The binder, a nanobody, covered a mostly helical surface of a bacterial CoA-binding domain-containing protein. This surface comprised one helix with the loop leading into it, a second loop on one side, and a helix near the C-terminus on the other. All structures and effects on binding described here came from computer prediction rather than from experiments.

Target sequence: MTAQDILRTKKTFAVVGATPDPWKYGYEVLATLIEAGYTVLPINPKYPEIEGIRCYASLADLPQKPEVVISALAPANTERVVEKVQELGIELLWMPPGCWSEEAVKKCEAIGQPFIYDVCPIGTLKMMQRGSEQK

Starting nanobody: QVKLQQSGGGLVQPGGSLRLSCAASESIIFTQISGWYRQAPGNQRELVATILILGGTKYADSVKGRFTISRDNAKNTVYLQMNNLEPGDTAVYYCNLLRRSAFGGPEEYWGQGTQVTVSS

A model of the two together, with the target as the first chain:
Amino acid sequence: MTAQDILRTKKTFAVVGATPDPWKYGYEVLATLIEAGYTVLPINPKYPEIEGIRCYASLADLPQKPEVVISALAPANTERVVEKVQELGIELLWMPPGCWSEEAVKKCEAIGQPFIYDVCPIGTLKMMQRGSEQK
Amino acid sequence: QVKLQQSGGGLVQPGGSLRLSCAASESIIFTQISGWYRQAPGNQRELVATILILGGTKYADSVKGRFTISRDNAKNTVYLQMNNLEPGDTAVYYCNLLRRSAFGGPEEYWGQGTQVTVSS
């Protein structure tokens, strides 16, 4: 399943490492996917909300199970998310550029967690919109 | 290269209202910060208002309660509603879009400027 296929077929996302800082990747992913029309649940224990959107302390606290979890965390922190995602039965873990390590990928493989890595969801959205506009 | 086209300025009496528009050539859902600046003759350009993708706003103290920044993603347009205008609001107004580049640094785009004149 490609990044485009995921964005065309999945509707509910969670972003681990969401943040209120507009220059951080976690804000960019959260905000852009929301404005593109997806349901996106932000996760960061530091913040009770981000610009009026309720933010959850952990994946286990979510009011609904997302189809996809996107890690906007540094590689070492993403490694800690892999087991939680699998334990909760999340269909797909998405680890964008800068948010994955070989250790995180090996862990996904070892425990059978479906994943995609090293592809940016925002860059994929940009390409999808440009292709649509040119047709 | 995002192109910005401004409209909506003009001459108005004190207490009047104007709405400025800034239409972008590309989708604004990828724009982290949208803003309005103004520059009066003899002064430095100053920030008037900003709006984030998710709708968070900030205003200069001199315009709070009178000006409202907003955006319409479907029209790729940022607005500045200016109410209860004062002679001190006379300036050229510029819209500005800040995007996060593929390399993480800021990309900055400016509109051409729109004159607003408040006089009796």

Residues were numbered sequentially along each chain, without an antibody numbering scheme. Every swap was made in the binder, on the running best, which at first was the starting design.

With F30Y, the binder was predicted to bind the target less strongly. The binder's F30, in CDR1, lay against target T32, I122, L125, K126 and Q129. Tyrosine kept these neighbours and added a hydrogen bond to Q129, so the contacts did not readily explain the loss. Possibly the hydroxyl cost more to bury in this partly hydrophobic patch than the bond repaid.

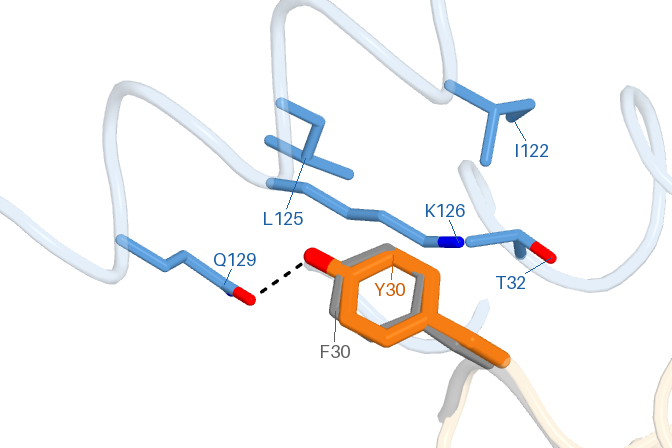
F30Y beside target T32, I122, L125, K126 and Q129, with the old side chain gray, the new one orange and target residues blue. Only one of the repeated predictions is pictured each time, with dashes for its possible hydrogen bonds; the discussion ignores those that don't recur across predictions.

The L54F variant was predicted to bind far less tightly than the running best. Leucine, in CDR2, had nestled among target Y27, A31, I34, E51 and I53, with a backbone hydrogen bond to Y27. The variant could not be placed reliably on the target, so one could only infer that the ring fitted this niche poorly.

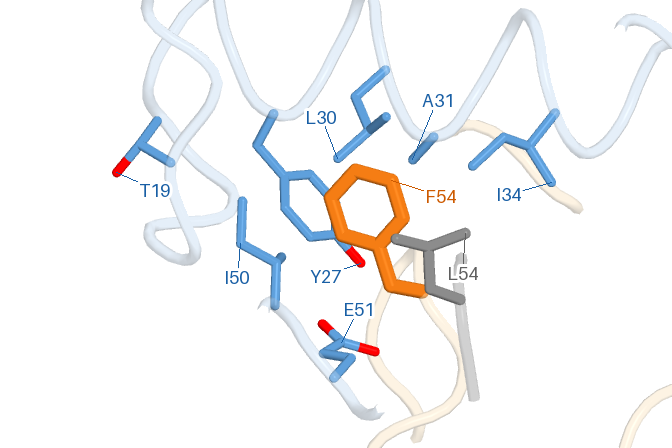
L54F laid onto the earlier design's pose, near target Y27, L30, A31, I34, I50 and E51.

Introduced into CDR1, I29V gave a much lower predicted affinity. Isoleucine had rested on target T32, E35 and A36 and made a backbone hydrogen bond to T32. Valine was only one carbon smaller, yet no dependable complex emerged. The extra reach may have helped seat the loop against the helix.

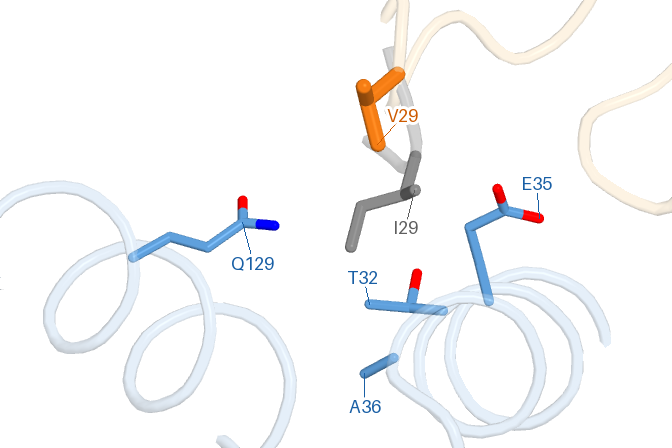
I29V with target T32, E35, A36 and Q129.

The R99Y+R100Y form gripped the target far less tightly in the model. In CDR3, R99 had sat near the like charges of target K126 and R130. R100 had formed a salt bridge with target E28, hydrogen-bonded to the W23 backbone and leaned on Y25. Any relief of repulsion thus came with the loss of a charge pair, although the uncertain placement left each swap's share unknown.

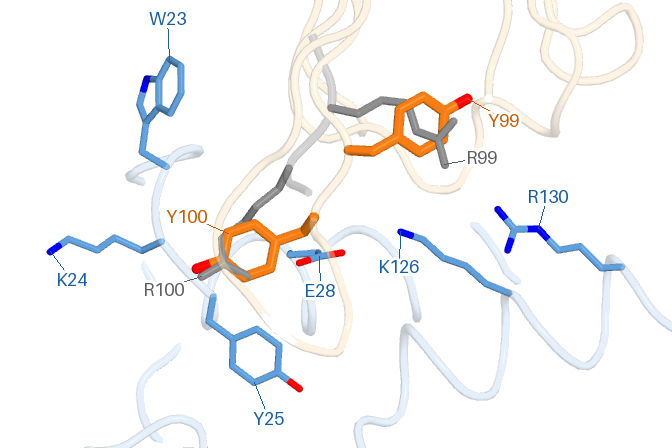
R99Y+R100Y with target W23, K24, Y25, E28, K126 and R130.

As for F30E+L98Y, predicted binding ended up far worse, with no trustworthy binding geometry. Glutamate brought a charge to the position facing target I122 and L125, while tyrosine enlarged a CDR3 side chain that had touched target W23. Either could have been responsible.

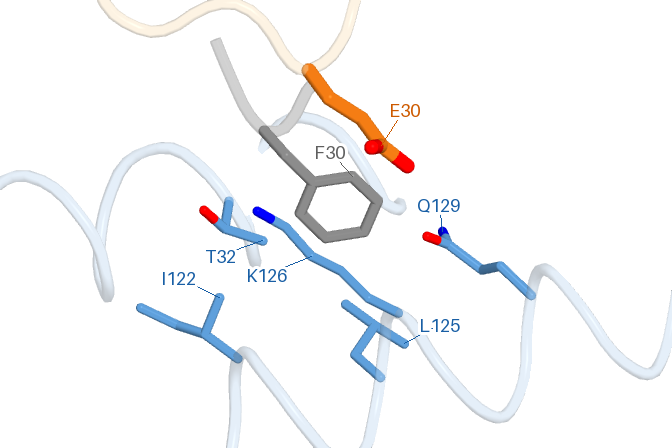
F30E with target T32, I122, L125, K126 and Q129.

With L52T, the binder was expected to bind more strongly. Leucine, in CDR2, had simply rested against target P22 and E51, whereas threonine hydrogen-bonded to target Y27 and E51. A small hydroxyl-bearing residue apparently suited these polar partners, even though the binder's G56 lost its backbone hydrogen bond to E51. This variant became the running best.

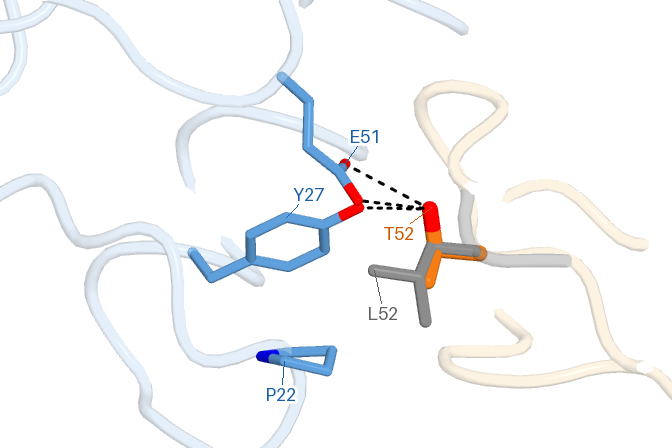
L52T with target P22, Y27 and E51.

The F30V+R100G variant was predicted to bind far less tightly than the new running best, and its position on the target was unresolved. It removed both the ring beside target I122 and L125 and the arginine paired with target E28. Either loss was a plausible cause.

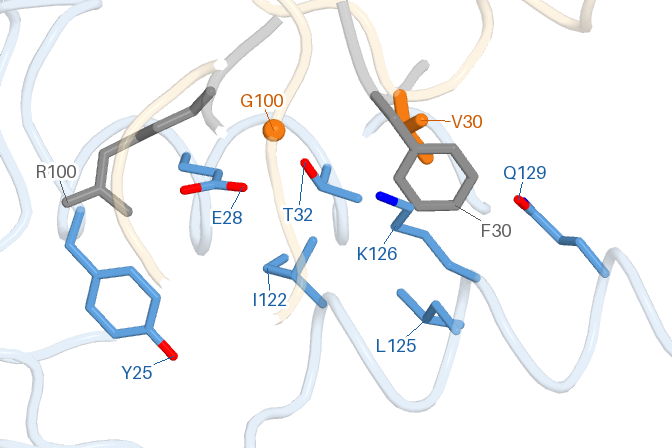
F30V+R100G with target Y25, E28, T32, I122, L125, K126 and Q129.

Introduced together, I33V+I53L improved the predicted affinity. In CDR1, I33 had touched only target P22 in the running best, but valine touched both P22 and W23. In CDR2, the binder's I53 had lain on target Y27, A31 and E35; leucine lay on A31, T32 and E35 and made a backbone hydrogen bond to Y27. The binder's Q32 also gained contact with target Y27, and R100 with target K24. These modest changes of shape seemed to let the loops settle better, though neither swap could be credited alone. Both were carried forward alongside L52T.

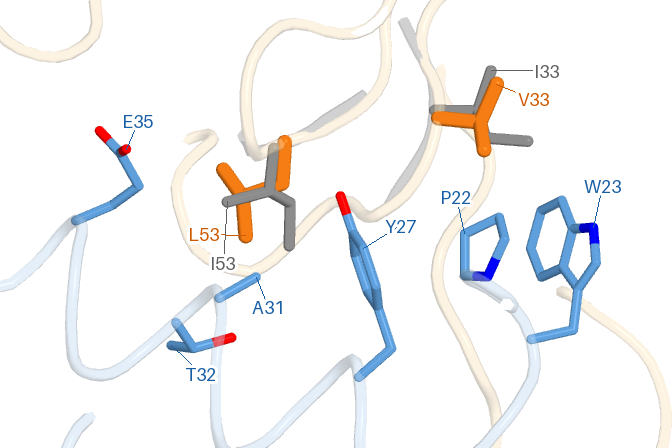
I33V+I53L with target P22, W23, Y27, A31, T32 and E35.

The L53I+R100I form had a far weaker predicted grip. Returning to isoleucine at 53 lost the backbone hydrogen bond to target Y27 and the contact with target T32. Isoleucine at 100 touched only target W23, giving up arginine's salt bridge and hydrogen bond, and the binder's V33 slipped off W23. With polar links gone from two loops, the blame could not be divided.

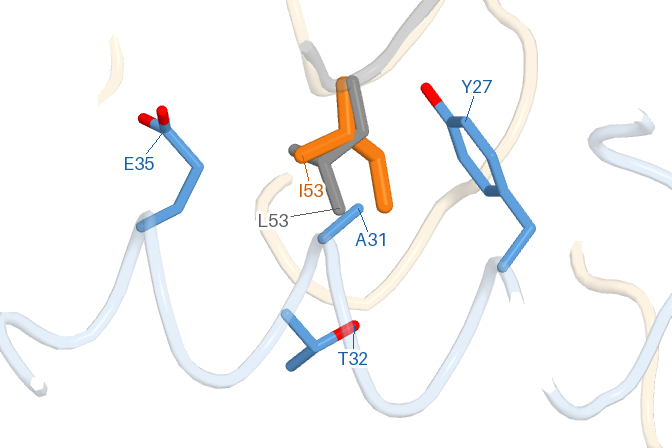
L53I with target Y27, A31, T32 and E35.

As for Q32F+L53Q, the binder ended up binding far worse in the prediction. The binder's Q32, in CDR1, had touched target P22 and Y27, whereas phenylalanine met W23. Glutamine at 53 kept the backbone bond to Y27 and hydrogen-bonded to target T32, but the binder's I29 lost its hold on T32. New links elsewhere, including a salt bridge from framework R71 to target E35, evidently did not compensate.

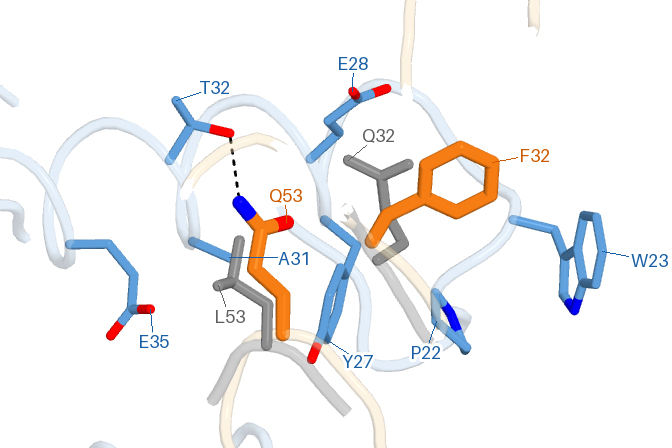
Q32F+L53Q with target P22, W23, Y27, E28, A31, T32 and E35.

With R100Y alone, the binder was predicted to bind less strongly. Tyrosine touched target W23 and E28 but made neither the salt bridge nor the hydrogen bond to the W23 backbone. CDR3 found new contacts with target Y25 and P97, while the binder's P106 left W23. The result suggested that added packing could not replace arginine's polar bonds.

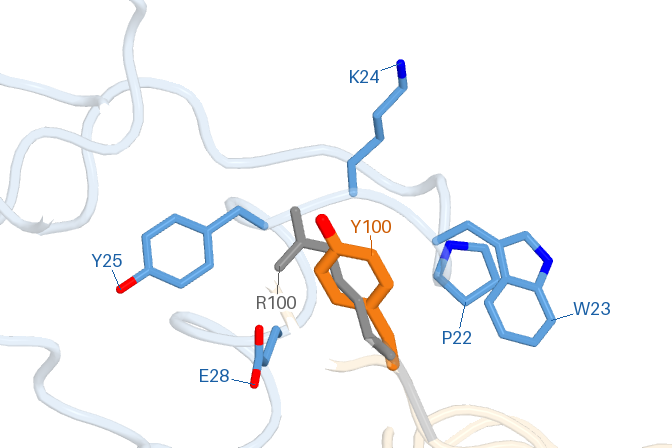
R100Y with target P22, W23, K24, Y25 and E28.

The T52I variant was expected to bind less tightly than the running best. Isoleucine touched target P22, Y27 and E51, and the binder's G56 regained its bond to E51, but threonine's two hydrogen bonds were gone. Both leucine and the β-branched isoleucine had now fallen short of threonine, pointing to its hydroxyl or small size rather than its branching.

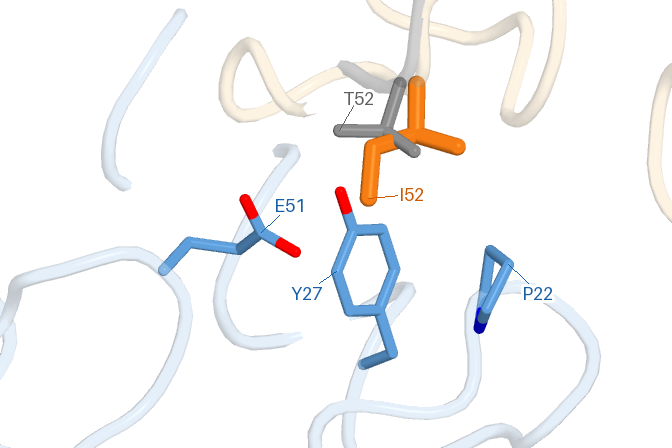
T52I with target P22, Y27 and E51.

Introduced into the binder, R100M lowered the computed affinity. Methionine, long and flexible but uncharged, touched only target W23, losing the hydrogen bond, the E28 salt bridge and the contacts with K24 and Y25. As with tyrosine, the missing guanidinium group was the likely reason.

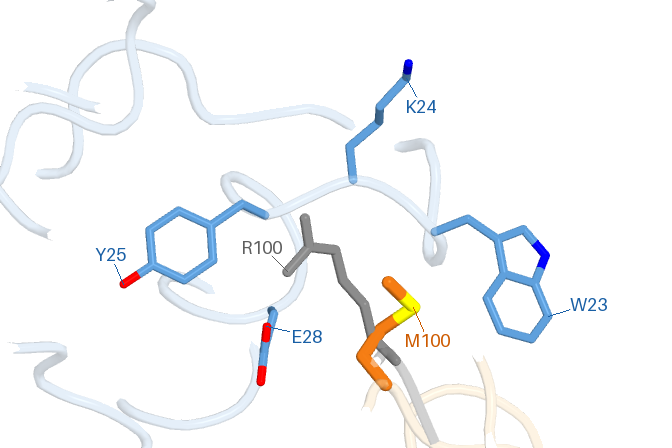
R100M with target W23, K24, Y25 and E28.

The V33T+L53N form gripped far less tightly in the model. Threonine only grazed target P22, where valine had met both P22 and W23. Asparagine kept the backbone bond to target Y27 and hydrogen-bonded to E35, but gave up leucine's contacts with A31 and T32. The R71 salt bridge appeared again, and the binder's I29 again lost its packing on T32. Making both positions polar probably sacrificed useful hydrophobic contact.

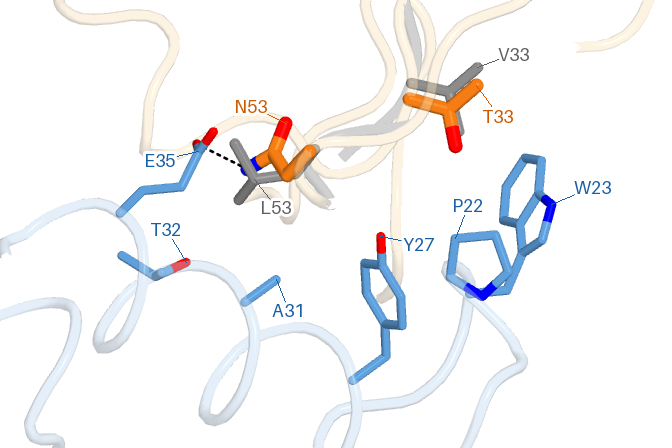
V33T+L53N with target P22, W23, Y27, A31, T32 and E35.

As for S27R+L54I, predicted binding ended up far worse. In CDR1, serine had only brushed target Q129, and arginine hydrogen-bonded to it. Isoleucine at 54 kept the backbone bond to target Y27 but no longer reached target I34 or I53, and the binder's I29 lost its packing on T32. A poorly filled niche at 54 would agree with L54F, although the arginine could also have contributed.

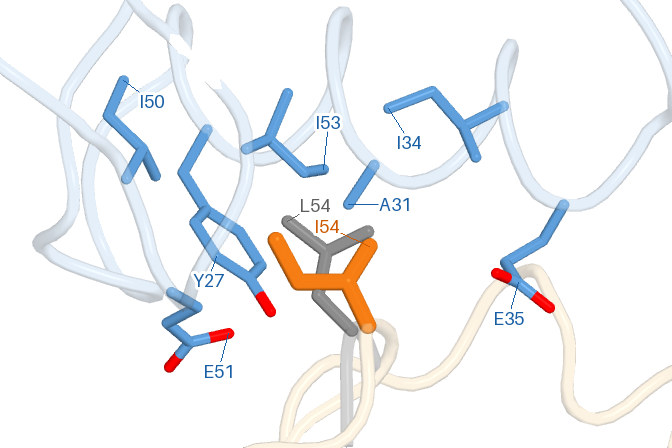
L54I with target Y27, A31, I34, E35, I50, E51 and I53.

With P106Q, the binder was predicted to bind about as strongly as before. Glutamine touched target W23 just as proline had, suggesting some tolerance at this CDR3 position, though the binder's R100 lost contact with target K24. The swap was not kept.

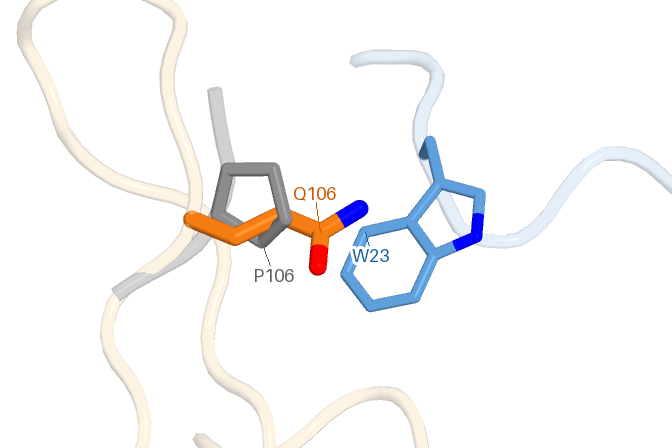
P106Q with target W23.

The best design overall therefore carried I33V+L52T+I53L. It was predicted to bind far better than the starting nanobody, and its interface was modelled with confidence.

Final nanobody: QVKLQQSGGGLVQPGGSLRLSCAASESIIFTQVSGWYRQAPGNQRELVATITLLGGTKYADSVKGRFTISRDNAKNTVYLQMNNLEPGDTAVYYCNLLRRSAFGGPEEYWGQGTQVTVSS

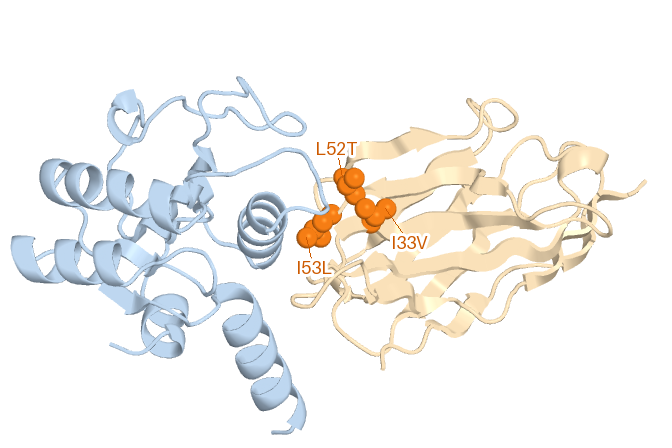
The whole final complex, with the target pale blue, the binder pale orange and the side chains that differ from the start as orange spheres.

For this target, the predictions favored closely fitted hydrophobic side chains at binder positions 29, 30 and 54: isoleucine against target T32, E35 and A36, phenylalanine against I122 and L125, and leucine reaching I34 and I53. Binder V33 and L53 were favored as a pair, facing the target's P22 and W23 and its central helix, respectively. The preferred polar partners were binder T52, bonded to target Y27 and E51, and binder R100, paired with target E28.

The predictions argued against shortening 29, adding a hydroxyl at 30, placing a ring at 54, putting larger hydrophobic residues at 52, removing the charge at 100, or making 33 and 53 polar together. A new hydrogen bond or salt bridge was no guarantee of better predicted binding, particularly when existing packing was lost with it.